Mutations in a nanobody directed at arsenate reductase

The target was arsenate reductase from unclassified Xanthomonadales, possibly a single domain of it.

Target sequence: MRANDQPPVEMFGLEHCDTCKKARKWLATAGIAVRFSDYRQQPIAGEQLKAWGTELGWEALVNRSGTTWRNLLPQRQHPGTAAEYVLLVRENPSLLRRPILLVDGKVTLGFSHGLYEKLFA

Starting nanobody, numbered sequentially: QVQLVESGGGLVQAGGSLRLSCAASGSTFSIIGMGWYRQAPGKERELVAAIVGPGRINYADSVKGRFTISRDNAKNTVYLQMNSLKPEDTAVYYCNFDGIPLDSGDDPVYDYWGKGTPVTVSS

Backbone model:
């Protein structure tokens, strides 16, 4: 953590998501300052989503096993391009798995105590 | 179901080397983190080395310069090369993966643990 600068840690998520709250609490307890952005209120740039989809894999980034996905029109359930995934996420923010954490520009998806212990070791 | 299979532990003299490996098999999931923990008798389990995300690597101070973590993503396998072993490295070593189950509708990263492999370093 940079004690004398803006925090190097950014988190994207949804403000009322339980997992995001747990991650923020973990960071606060660890003394790590974080800038949190709610991506329903401040949508993530499409270029950024494409970069994360390429790096993490769209199957990890976009939740295709939940009710929101199942309620999509059948033809929307077979996205063939990054642009189509971006549109789906823009229309249905809950599809995006969260939190998304940036540390020194490197992305990490999800939260568990063990994961963050490894990340901030 | 995800299974972690560890190998490479055993008895070694001080100054020697061991190579631990741990492979994940089973259900479809996206691996986000890989690591090695150890627990000596009467002590708390401690992180030894980890790889998080695309390649962020962390080591405990007590093993820096002696241990090297690496991975083979095609095999979902993590390795720990342990050189210049000391009696203080004697512990049960646990493999740990963090993953997102791709066939589950919800929720967060799951942590998967191996059974542990004992390492004994004699003087």
């Amino acid at each position: 953590m940079r004690a004398n600068d803006q925090p190097p840690v950014e988190m994207f998520g949804l403000e009322h998501c339980d997992t995001c709250k747990k991650a923020r609490k973990w960071l606060a307890t660890a003394g790590i300052a974080v800038r949190f952005s709610d991506y329903r209120q401040q949508p993530i740039a499409g270029e950024q989503l494409k970069a994360w989809g390429t790096e993490l894999g769209w199957e990890a980034l976009v939740n295709r096993s939940g009710t929101t996905w199942r309620n999509l029109l059948p033809q929307r359930q077979h996205p063939g391009t990054a642009a189509e995934y971006v549109l789906l996420v823009r229309e249905n923010p809950s599809l995006l798995r969260r939190p998304i954490l940036l540390v020194d520009g490197k992305v990490t998806l999800g939260f568990s105590h063990g994961l963050y212990e490894k990340l901030f070791a | 179901q995800v299974q972690l299979v560890e190998s490479g532990g055993g008895l070694v003299q001080a100054g020697g080397s061991l190579r631990l490996s741990c492979a994940a098999s089973g259900s479809t999931f996206s691996i986000i983190g890989m690591g090695w923990y150890r627990q000596a008798p009467g002590k708390e389990r401690e992180l030894v080395a980890a790889i998080v995300g695309p390649g962020r690597i962390n080591y405990a101070d007590s093993v820096k310069g002696r241990f090297t973590i690496s991975r083979d993503n095609a095999k979902n396998t993590v390795y720990l090369q342990m050189n210049s072993l000391k009696p203080e490295d004697t512990a049960v070593y646990y493999c740990n993966f963090d993953g997102i189950p791709l066939d589950s509708g919800d929720d967060p990263v799951y942590d998967y643990w191996g059974k542990g492999t004992p390492v004994t370093v004699s003087s």

All structures and binding effects were computed, not measured, and may be mistaken.

The first trial put leucine in place of Ile100 in the binder's CDR3, and the modelled variant bound about as favorably as the starting design, which remained the reference. Leucine kept isoleucine's contacts with target Arg97 and Leu109 and also reached target Ala60. The site apparently accepted either of these similarly sized aliphatic side chains.

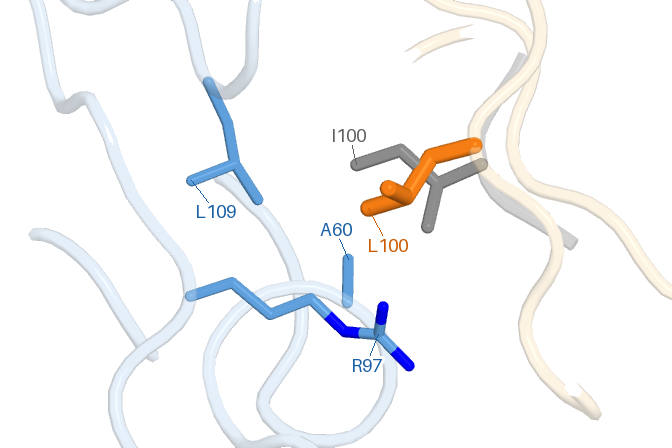
Leucine (orange) in place of Ile100 (gray), with target Ala60, Arg97 and Leu109 (blue). Dashes in these pictures mark polar contacts in a single prediction; some don't hold up in repeat predictions, and the text doesn't count them.

In trial 2, alanine in place of Gly33 (CDR1) and glutamine in place of Pro54 (CDR2) made for a better predicted binder, which became the reference. Alanine grazed target Lys118 as well as Leu115, glutamine lay against target Glu55 as proline had, and binder Leu102 gained contact with target Ala60. Both mutations alter backbone flexibility, which may have helped the loops settle, but neither was tested alone.

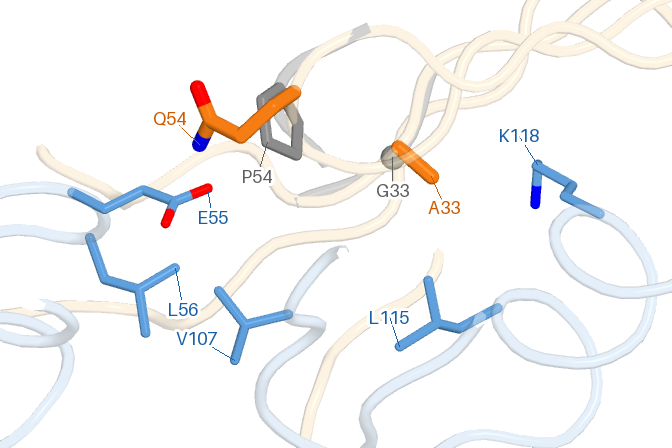
Glutamine in place of Pro54 and alanine in place of Gly33, with target Glu55, Leu115 and Lys118.

Trial 3, with tyrosine in place of Arg56 and lysine in place of Asn58 in CDR2, left predicted affinity about level, and the reference stood. Tyrosine rested on target Leu119, giving up arginine's hydrogen bond to that residue's backbone and its salt bridge with target Asp104. Lysine bonded to the backbone of target Ala121, whereas asparagine had bonded to those of Lys118 and Leu119. The new contacts may have offset the old.

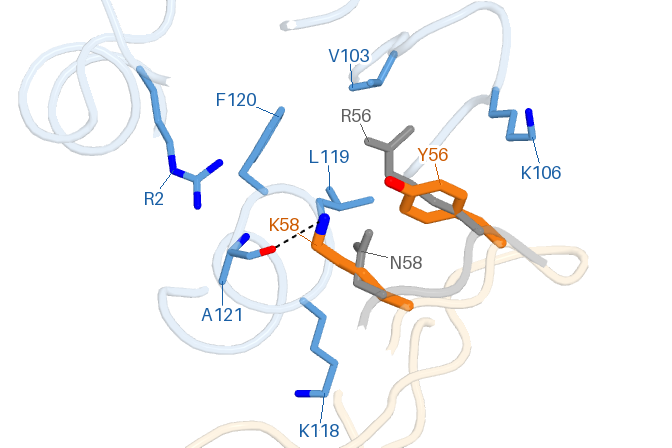
Tyrosine in place of Arg56 and lysine in place of Asn58, with target Lys118, Leu119 and Ala121.

With aspartate in place of Met34 (CDR1) and isoleucine in place of Val52 (CDR2), the trial 4 variant was modelled to bind less favorably than the reference. Position 34 still only brushed target Lys118, and isoleucine retained valine's contacts with target Lys118 and Leu119. However, binder Tyr37, Gln54 and Arg56 lost their contacts with target Lys118, Glu55 and Asp104, respectively. Either the new charge or the added bulk could have shifted this face of the nanobody.

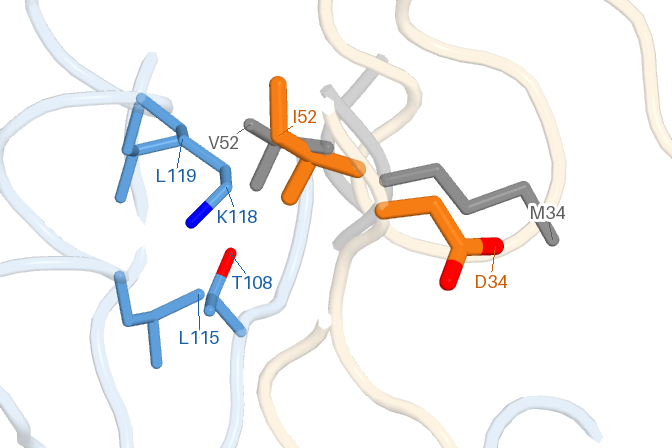
Isoleucine in place of Val52 and aspartate in place of Met34, with target Leu115, Lys118 and Leu119.

In trial 5, leucine in place of Gly99 (CDR3) made for a better binder in the predictions and was carried forward. Neither residue touched the target consistently. The neighboring binder Asp98 gained a hydrogen bond to target Ser112, while binder Leu102 lost contact with target Ala60. The benefit was probably indirect, perhaps because replacing a flexible glycine steadied the loop.

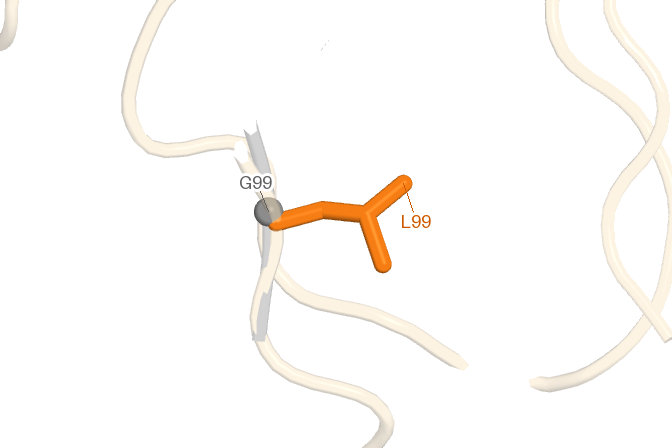
Leucine in place of Gly99, with no target residue near enough to be drawn.

Trial 6 combined tryptophan in place of Val52 with threonine in place of Ser104 (CDR3), for a large loss of predicted affinity. Tryptophan still lay against target Lys118 and Leu119, and threonine, like serine, only skimmed target Asn63, Ser65 and Arg97. Although hydrogen bonds formed elsewhere, binder Asn58 lost its hold on target Lys118, Leu119 and Ala121. The bulky indole may have pushed CDR2 away from the target helix, though the threonine could also have contributed.

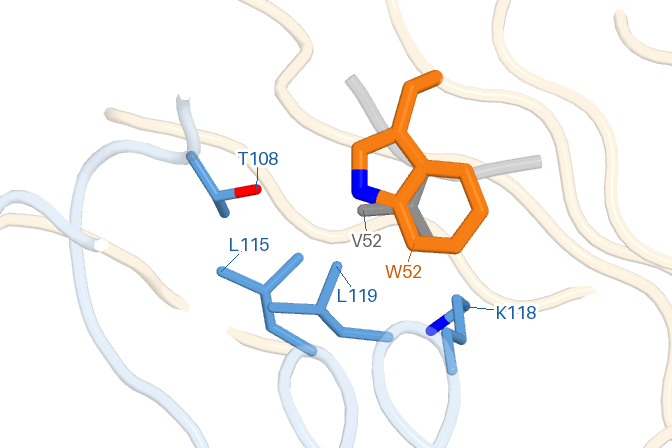
Tryptophan in place of Val52, with target Thr108, Leu115, Lys118 and Leu119.

The trial 7 variant, carrying arginine in place of Gln54 and methionine in place of Asp98 (CDR3), bound far less favorably in the calculations. No reliable complex emerged, so its contacts could not be read. In the reference, Gln54 touched target Glu55, while Asp98 hydrogen-bonded to target Ser112, lay against Leu115 and formed a salt bridge with Lys118. Methionine cannot supply that charge pairing, a plausible but unisolated cause.

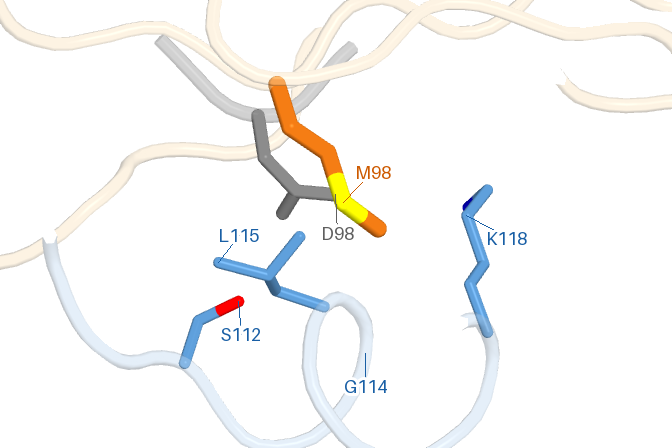
Methionine in place of Asp98, with target Ser112, Leu115 and Lys118.

In trial 8, aspartate in place of Val52 and tryptophan in place of Ile100 made for a much worse predicted binder. Its position on the target was again too uncertain to interpret. One mutation put a charge where valine had met target Lys118 and Leu119, and the other put a large ring where isoleucine had met target Arg97 and Leu109. Either could have disrupted nonpolar packing.

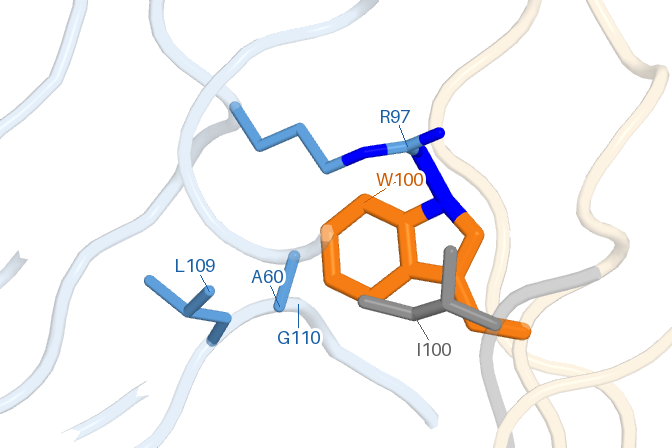
Tryptophan in place of Ile100, with target Ala60, Arg97 and Leu109.

Trial 9, with lysine in place of Leu102 and serine in place of Asp111, both in CDR3, lowered predicted affinity sharply. Lysine formed a salt bridge with target Glu59 but lost leucine's backbone hydrogen bond to target Ser65. Serine did not maintain aspartate's bond to target Ser112, and binder Ile100 came away from target Arg97. The new charge pair apparently could not compensate for a loop loosened at several points.

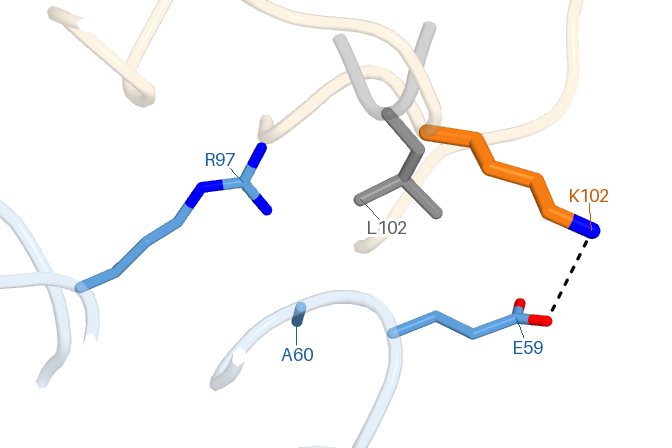
Lysine in place of Leu102, with target Glu59, Ala60 and Arg97.

With arginine in place of Met34 and histidine in place of Asp98, the trial 10 variant bound less favorably in the model. Arginine, like methionine, scarcely reached target Lys118. Histidine hydrogen-bonded to target Ser112 and Lys118 and touched Gly114 and Leu115, but the salt bridge was gone. Binder Asn96 also stopped packing against target Lys118, and binder Asn58 lost its bond to target Leu119. Removing an acid and adding a base near that lysine probably worsened the charge match.

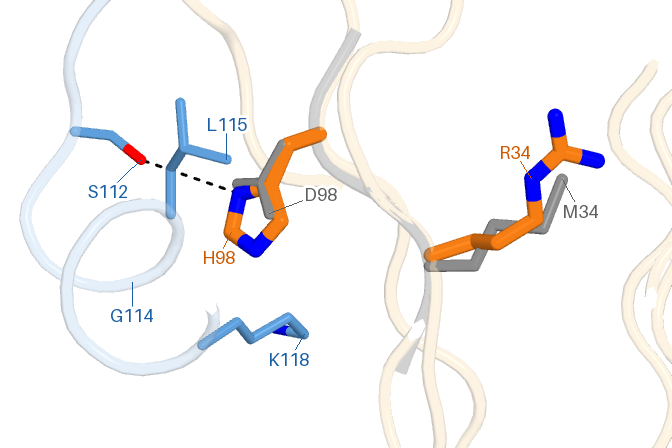
Histidine in place of Asp98 and arginine in place of Met34, with target Ser112, Leu115 and Lys118.

In trial 11, glutamate in place of Arg56 made for a worse predicted binder. The salt bridge with target Asp104 disappeared, glutamate made only glancing contact with target Lys106 and Leu119, and binder Asn58 lost its bond to the Leu119 backbone. Because tyrosine had been tolerated here alongside Lys58, the likelier explanation was repulsion from target Asp104 or a lack of compensating contact, rather than a strict need for arginine.

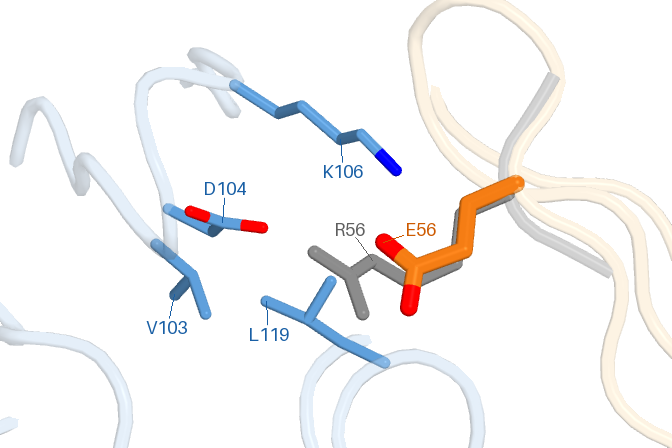
Glutamate in place of Arg56, with target Asp104, Lys106 and Leu119.

Trial 12 tested tryptophan in place of Ile100 alone, and predicted affinity fell steeply. The ring kept the contacts with target Arg97 and Leu109 and added Gly110, so lost contacts did not explain the result. Since leucine had been accepted, tryptophan was probably too large or the wrong shape. This mutation could have accounted for the loss in trial 8, leaving the effect of Asp52 unresolved.

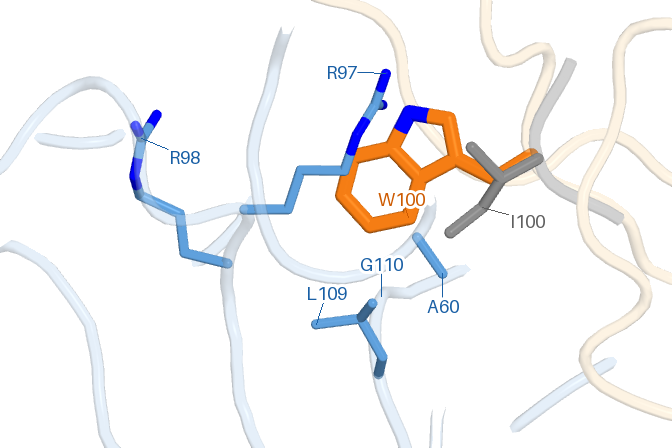
Tryptophan in place of Ile100, with target Arg97, Leu109 and Gly110.

The trial 13 variant, with threonine in place of Val52 and lysine in place of Arg56, was computed to bind less favorably. Threonine touched target Leu119 but no longer Lys118. Lysine exchanged the salt bridge with target Asp104 for a hydrogen bond to the backbone of target Leu119, and binder Asp98 lost its bond to target Ser112. Although both mutations were conservative, valine's nonpolar surface or arginine's reach may have mattered.

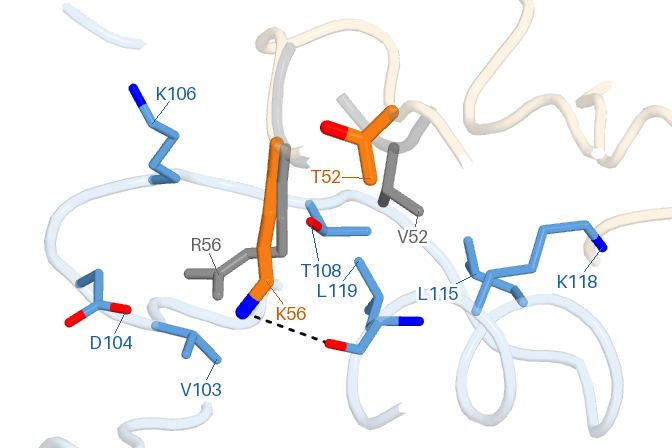
Lysine in place of Arg56 and threonine in place of Val52, with target Asp104, Lys118 and Leu119.

In trial 14, serine in place of Thr28 (CDR1) and tyrosine in place of Pro108 (CDR3) made for a better predicted binder and gave a new reference. Position 28 had no lasting target contact either way, and tyrosine, like proline, only grazed target Thr19. Nearby, the backbone of binder Asp106 gained a hydrogen bond to target Asn63, and binder Asp107 gained a salt bridge with target Arg97. Removing proline may have let the loop fit more closely, although the two mutations were not separated.

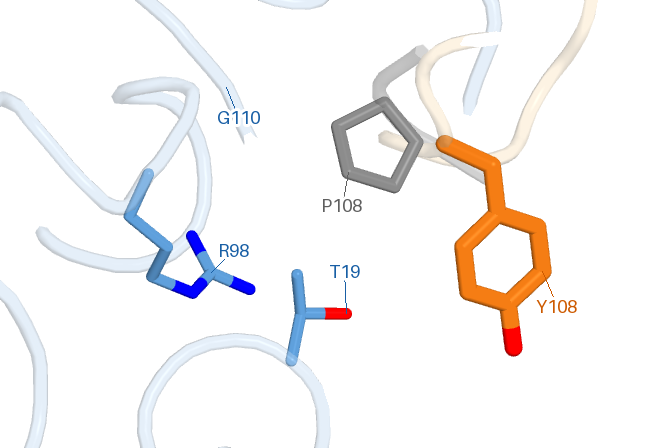
Tyrosine in place of Pro108, with target Thr19, Arg98 and Gly110.

Trial 15, with glutamine in place of Asn96 and serine in place of Asp107, both in CDR3, reduced predicted affinity. Glutamine kept the hydrogen bond to target Lys118 but not the packing against it. Serine still touched target Arg97 but lacked aspartate's salt bridges with Arg97 and Arg98 and its hydrogen bond to Asn63. Binder Asp98 and Asp106 also lost their bonds to target Ser112 and Asn63, respectively, so either site could have been responsible.

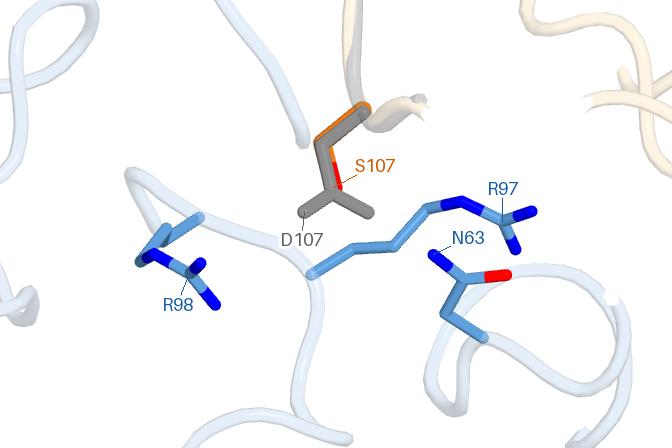
Serine in place of Asp107, with target Asn63, Arg97 and Arg98.

With aspartate in place of Ala50 (CDR2) and leucine in place of Ser104, the trial 16 variant was modelled to bind far less favorably. Despite their opposite charges, aspartate hardly touched target Lys118, against which alanine had packed. Binder Leu47 lost that lysine too, and binder Asn58 lost its bonds to the target backbone. Leucine, replacing a marginal serine, gained a backbone hydrogen bond to target Arg97. The losses clustered around position 50, suggesting that a charge fitted poorly there.

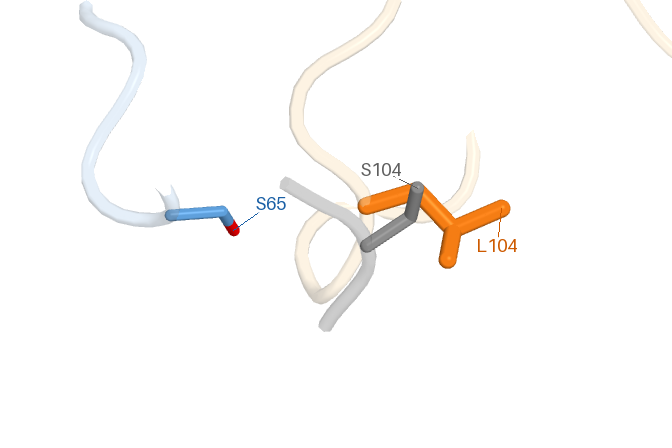
Leucine in place of Ser104, with target Ser65.

In trial 17, tyrosine in place of Asp107 made for an essentially unchanged predicted binder, and the reference was kept. Tyrosine lay against target Arg97 and Arg98 but gave up both salt bridges and the hydrogen bond to target Asn63. Aromatic rings can pack favorably against arginine, which may have compensated in a way that serine could not.

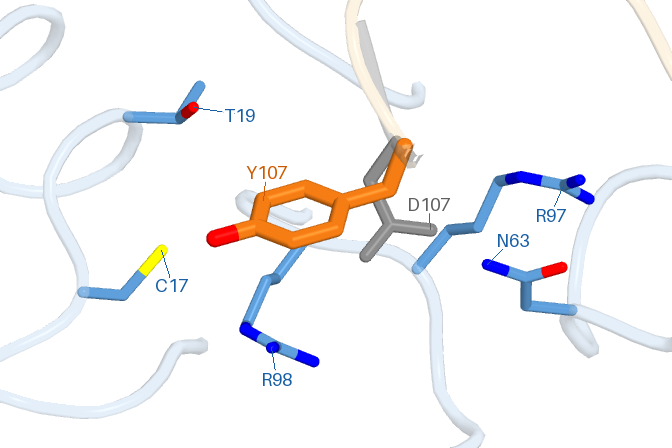
Tyrosine in place of Asp107, with target Asn63, Arg97 and Arg98.

The best design came from trial 14 and carried Ser28, Ala33, Gln54, Leu99 and Tyr108. It was predicted to bind far better than the starting nanobody, with a confidently modelled interface.

Final sequence: QVQLVESGGGLVQAGGSLRLSCAASGSSFSIIAMGWYRQAPGKERELVAAIVGQGRINYADSVKGRFTISRDNAKNTVYLQMNSLKPEDTAVYYCNFDLIPLDSGDDYVYDYWGKGTPVTVSS

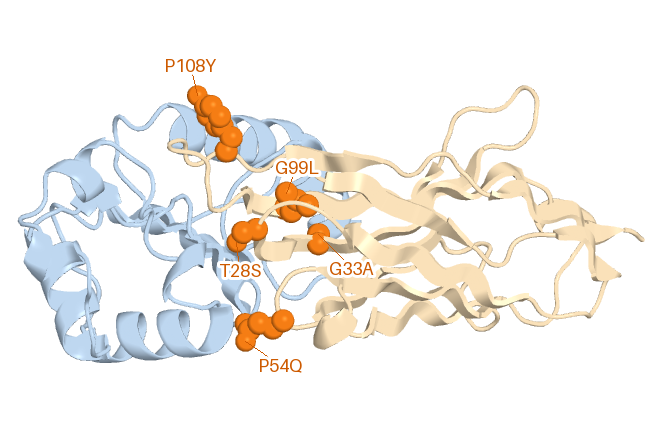
The final complex, with the target in pale blue, the binder in pale orange and the changed side chains as orange spheres.

Overall, the predictions favored a binder that enclosed Lys118 on the target helix. Binder Tyr37, Leu47, Ala50 and Val52 packed against this lysine, with small nonpolar residues apparently preferred at 50 and 52. Asn96 supplied a hydrogen bond and Asp98 a salt bridge, while Asn58 gripped the adjoining target backbone. Along CDR3, they favored a medium aliphatic residue at 100 against target Arg97 and Leu109, and aspartate or tyrosine at 107 against target Arg97 and Arg98. The backbones of binder Leu102, Gly105 and Asp106 bonded to the target loop bearing Asn63 and Ser65, and binder Val109 covered target residues 110 to 112.

The predicted gains came from replacing glycines and prolines at the margins of the interface, usually in paired mutations, while these central contacts stayed intact. The clearest things to avoid were tryptophan at binder position 100 and glutamate at 56. Evidence from paired mutations also weighed against charge at 34 or 50, added bulk or polarity at 52, and loss of the acid at 98.